The starting design was a 63-residue minibinder that lay with both of its helices against FlgN, a protein from Paraperlucidibaca.

Target sequence: MSLRDPALWLNELSELSGRFKDLLERELAHLSNWPVLNLPDFAQAKTQLSRQLECLESERVQWLSSQGQRERGRLAMREALHALPNGSQLLHVWEHAVSVLKACQPLNQQAGLSISLLGQQTRRSLDILTGNAALPATYGKQGQQSGGYLRGSLGQA

Starting binder: MSRAYRRVRRIIRRVLSEAEELISRTKDPETAKYIVILVTEFIATGIVLYRIIRDDEEEEEEE

All structures and binding outcomes described here were computed predictions, and none was measured in the laboratory.

The binder's first helix ran along the target from Q109 to R123. Its second made most of the contacts: Y34, I37 and L38 covered a hydrophobic patch around target L39, F42, T45 and L49 filled the middle, and an acidic tail reached target R74 and K102. Each variant was compared with the baseline, the best design so far.

## Variant 1: R25F

R25F, in the first helix, left predicted affinity about the same. The arginine had sat near a like charge, target R123, whereas phenylalanine rested against target T122 and L126. That seemingly sensible trade brought no clear benefit, so the baseline stood.

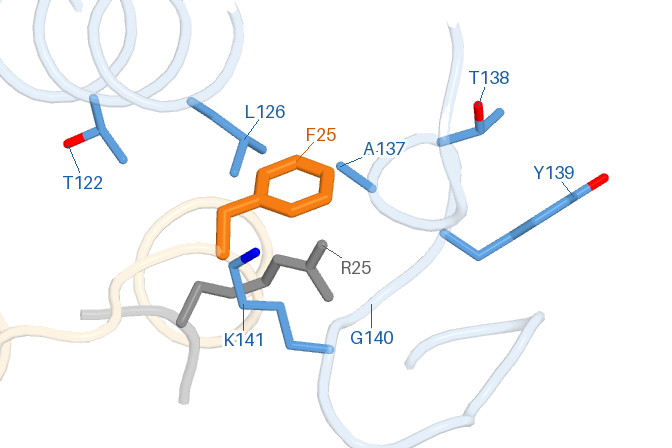
R25F, with the old side chain in gray, the new one in orange and target residues, including T122 and L126, in blue. Throughout, dashed lines are the polar contacts of just the one model drawn; the text follows the consensus of the predictions, so the two can differ.

## Variant 2: E18M

With E18M, predicted binding again held steady. Glutamate had hydrogen-bonded to target S116, while methionine leaned on target I115. The hydrophobic contact perhaps just replaced the polar one, and the edit was dropped.

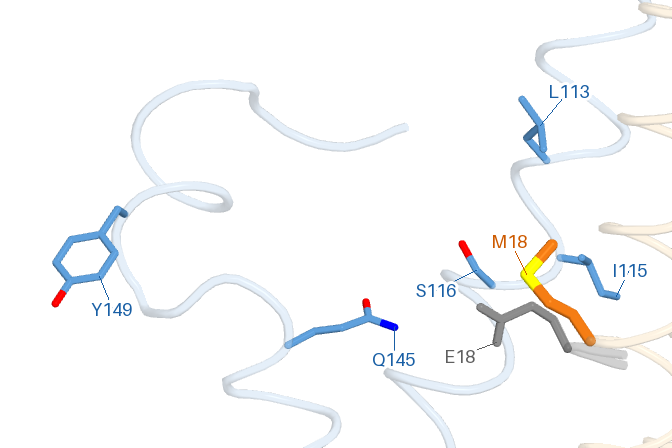
E18M beside target L113, I115 and S116.

## Variant 3: A44E

A44E, midway along the second helix, improved the modelled interface. Alanine had no consistent partner and glutamate only grazed target T47, so the contacts did not explain the gain. E44 joined the baseline.

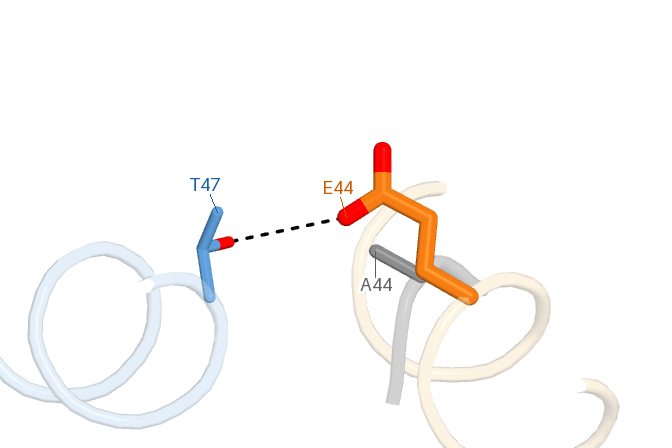
A44E near target T47.

## Variant 4: L38I and E41A

Combining L38I with E41A made predicted affinity fall. Isoleucine lost leucine's contact with target L31, and alanine gave up a salt bridge to target K46, although it also removed a like charge near target E27. Either edit could have been responsible, and neither was kept.

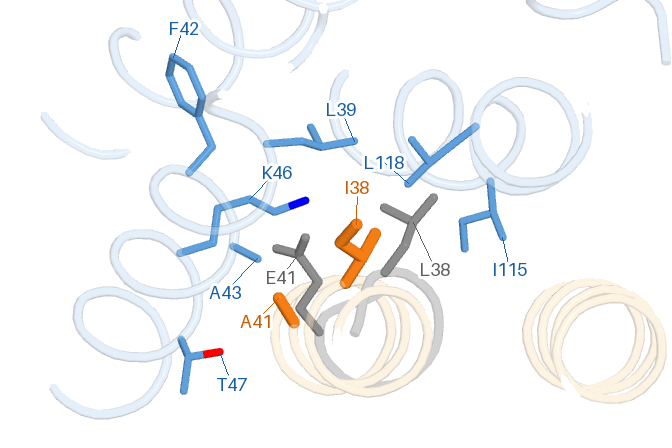
L38I and E41A among target L39, A43, K46 and I115.

## Variant 5: R14V and D56W

With R14V and D56W, predicted affinity rose sharply. Valine merely brushed target L113, where arginine had packed. Aspartate had formed salt bridges to target R74 and K102; tryptophan instead settled against target W94, V98 and L101, with hydrogen bonds to target E57 and, backbone to backbone, target R74. Covering that hydrophobic surface seemed a likely benefit, though this pair could not separate the edits. Both entered the baseline.

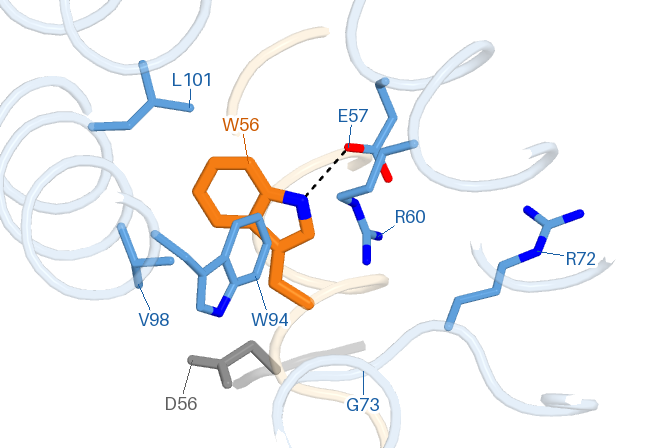
D56W near target E57, W94, V98 and L101, with the old binder laid onto the new pose.

## Variant 6: T45A and W56D

The variant carrying T45A and W56D was predicted to bind more weakly. Alanine still touched target F20 but lost threonine's contacts with target K46 and N108. Aspartate exchanged the tryptophan's packing for a salt bridge to target K102. Reduced packing plausibly accounted for the decline, and the pair was discarded.

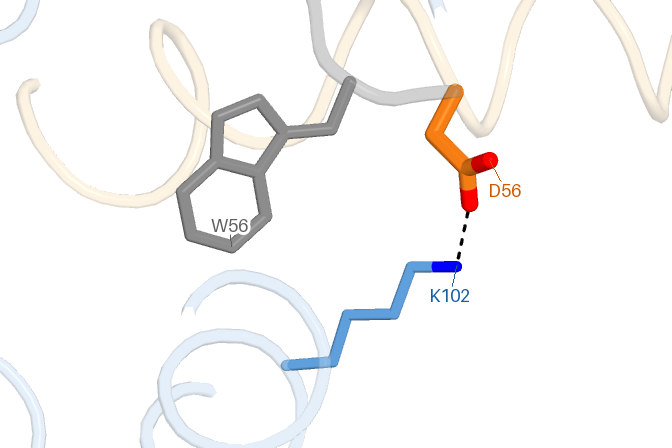
W56D beside target K102, with the old binder superimposed on the new pose.

## Variant 7: L22I and I53L

After L22I and I53L, one in each helix, the modelled interface deteriorated greatly. L22 had touched target I115, L118, G119 and T122, but isoleucine, which branches closer to the backbone, retained only G119. Leucine at 53 kept target K102 and Q105 and added L101. The visible loss was at 22, but neither edit was isolated, and both were dropped.

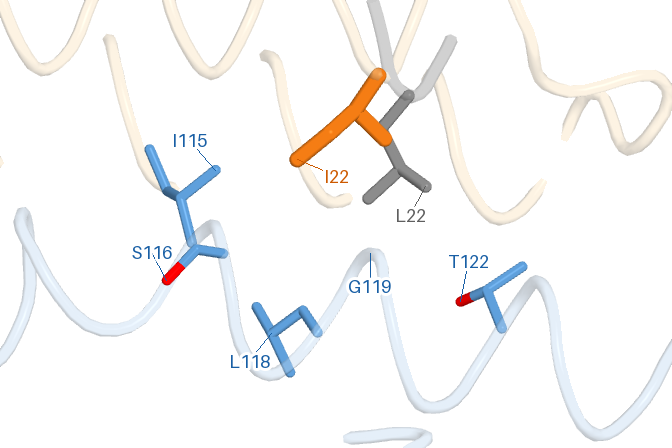
L22I facing target I115, L118, G119 and T122.

## Variant 8: Y34E

Y34E, early in the second helix, lowered predicted affinity. Tyrosine had lain against target W34, L37 and P40, whereas glutamate reached only target L39. A charged group was probably a poor substitute for a broad ring on this nonpolar patch, and Y34 stayed.

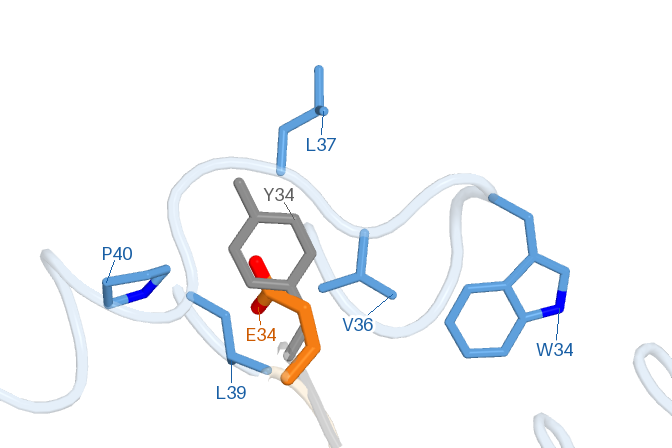
Y34E alongside target W34, L37, L39 and P40.

## Variant 9: L38R

Predicted affinity fell with L38R. Leucine had nestled among target L31, W34 and L39. Arginine lost target W34 while gaining target I115 and a hydrogen bond to target S114. Those additions apparently did not repay the cost of placing a charge in hydrophobic surroundings, so leucine remained.

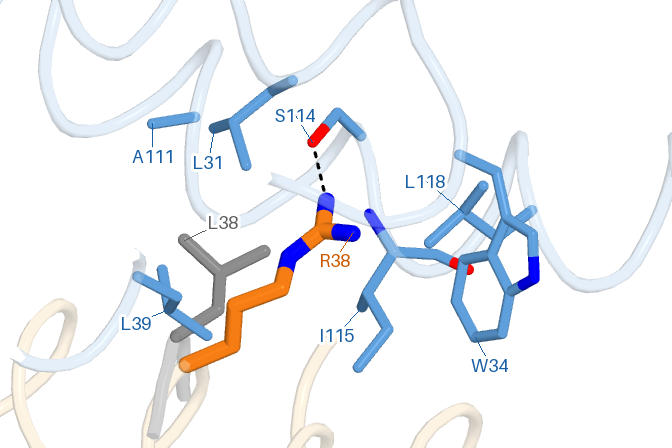
L38R amid target L31, W34, L39, S114 and I115.

## Variant 10: L38R and I53L

Together, L38R and I53L gave a design predicted to bind far more weakly. Arginine again lost target W34, this time hydrogen-bonding to target S114 and the backbone of A111, while L53 added target L101. The drop exceeded that of L38R alone, suggesting that I53L was unfavorable despite its extra contact. Neither was retained.

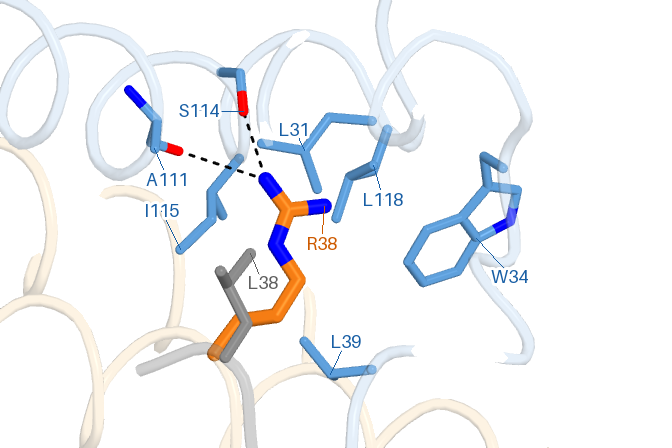
L38R with target L31, L39, A111, S114 and L118.

## Variant 11: I11Q

I11Q, in the first helix, sent predicted affinity steeply down. Isoleucine had contacted target Q109 and L113. Glutamine hydrogen-bonded to the backbone of Q109 but let go of L113, as did binder V15. Hydrophobic cover seemed to matter more here than a new polar bond, and I11 was kept.

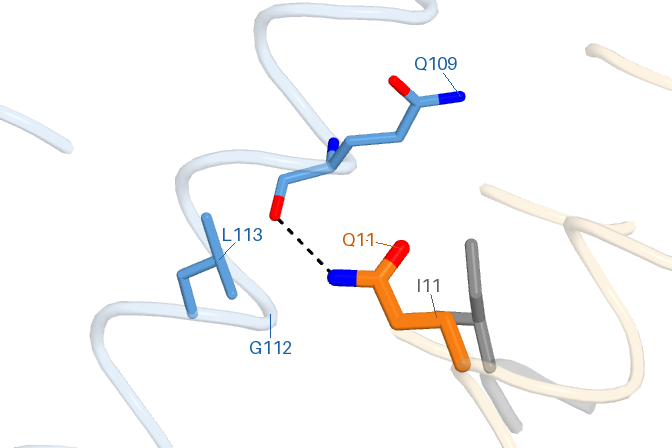
I11Q next to target Q109, G112 and L113.

## Variant 12: R51Y and I53D

R51Y with I53D made the modelled interface deteriorate severely. Tyrosine forfeited arginine's salt bridge to target E54 and found no lasting partner. Aspartate formed a salt bridge to target K102, where isoleucine had packed. The new charge pair evidently could not offset the combined losses, and the baseline held.

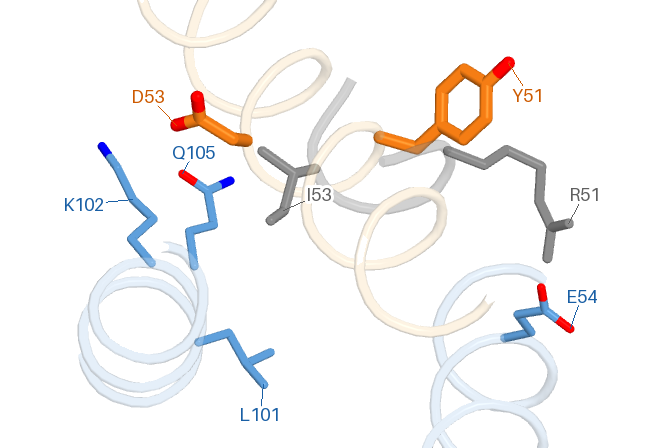
R51Y and I53D opposite target E54, L101, K102 and Q105.

## Variant 13: W56D

On its own, W56D caused a large fall in predicted affinity. Aspartate recovered its salt bridges to target R74 and K102 and still touched target V98, but lost target E57, W94 and L101. Because V14 was still present, this pointed to tryptophan as the main source of the gain in variant 5. The milder fall in variant 6 also hinted that T45A had cushioned the loss. W56 stayed.

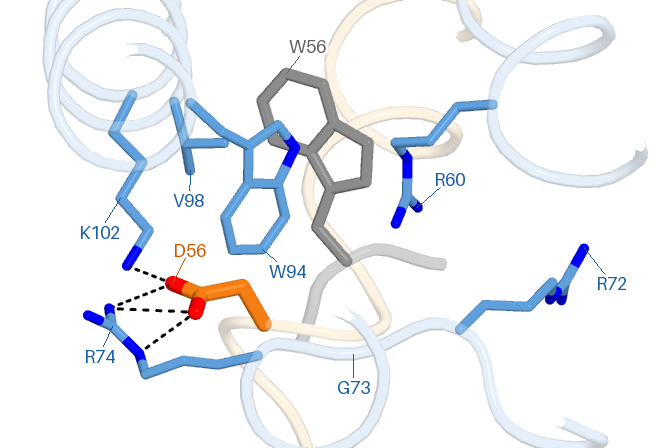
W56D surrounded by target R74, W94, V98 and K102.

## Variant 14: E21D and L38R

With E21D and L38R, the design was predicted to bind much more weakly. Arginine formed a salt bridge to target E27 but left target W34 and L39. Position 21 had no stable target contact before or after, so its part in the larger drop went unexplained, although aspartate generally favors helices less than glutamate. Both edits were set aside.

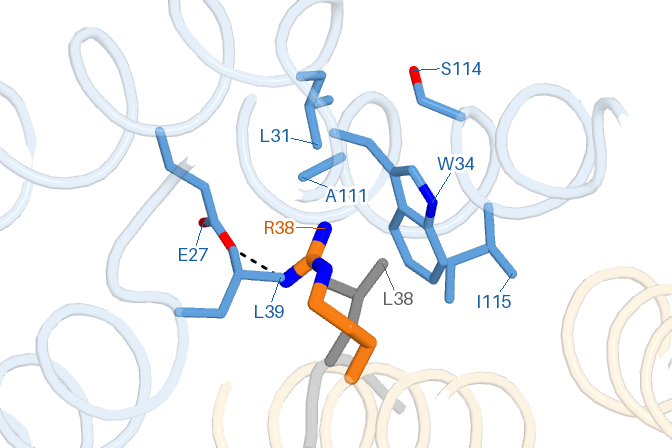
L38R near target E27, L31, W34 and I115.

## Variant 15: E41R and E58R

The charge reversals E41R and E58R lowered predicted affinity dramatically. R41 hydrogen-bonded to target T47 but lost the salt bridge to target K46. R58 removed a like-charge pairing with target E71, yet scarcely reached that residue. The lost bridge was a plausible cause, though not tested alone, and both glutamates remained.

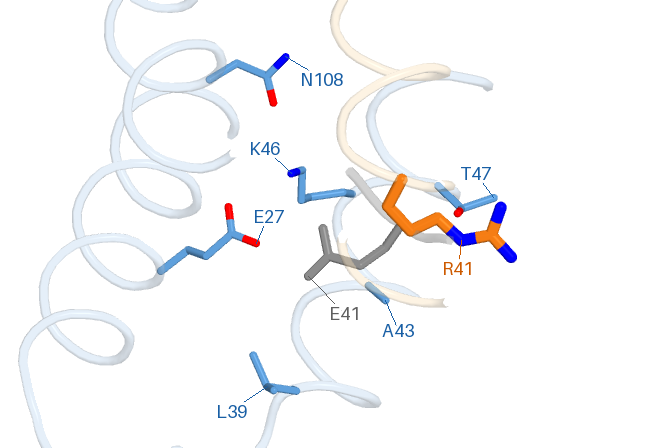
E41R beside target E27, A43, K46 and T47.

## Variant 16: E44Q

The modelled interface deteriorated with E44Q. Both side chains only skimmed target T47, so direct contacts offered no explanation. Since glutamate outperformed both alanine and glutamine, its negative charge may have been what counted, and it was retained.

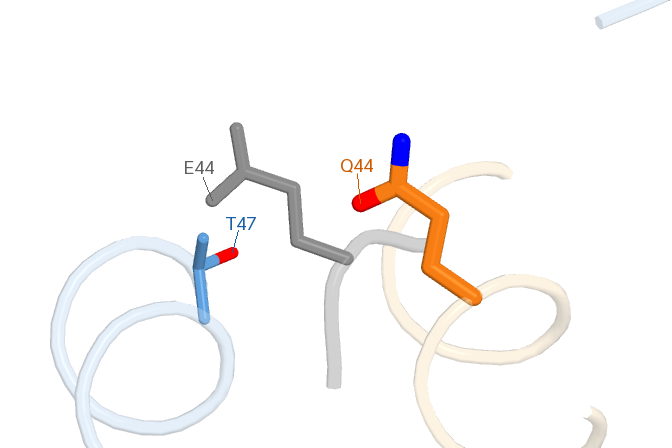
E44Q close to target T47.

## The final design and what the target favored

The best design was variant 5, which carried A44E, R14V and D56W. It was predicted to bind far more tightly than the start, with a confidently modelled interface.

Final binder: MSRAYRRVRRIIRVVLSEAEELISRTKDPETAKYIVILVTEFIETGIVLYRIIRDWEEEEEEE

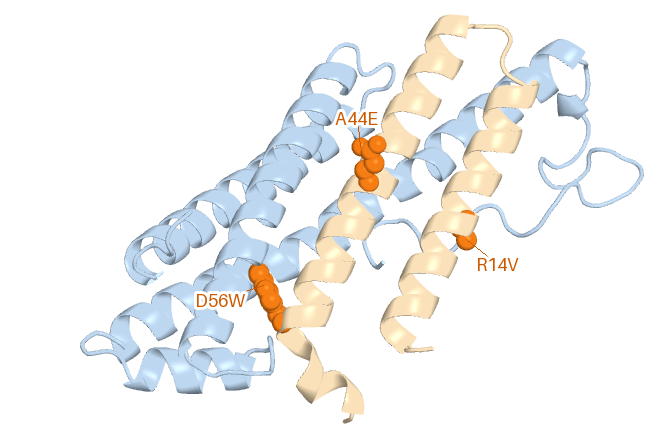
The final complex, with the target in pale blue, the binder in pale orange and the side chains changed by R14V, A44E and D56W as orange spheres.

The predictions favored hydrophobic anchors at both ends of the binder's second helix. The clearest was tryptophan at 56, against target W94, V98 and L101. At the other end, aromatic Y34 and aliphatic L38 covered the patch around target W34, while I11 in the first helix covered target L113. F42, L49 and I52 lined the middle but were never varied.

Among charged residues, the predictions preferred glutamate at 44. Paired edits gave less direct support for E41 opposite target K46 and R51 opposite target E54, and for preserving the shapes of L22 and I53. What the predictions disfavored was a charged or polar side chain at 11, 34, 38 or 56, even where it made a new hydrogen bond or salt bridge.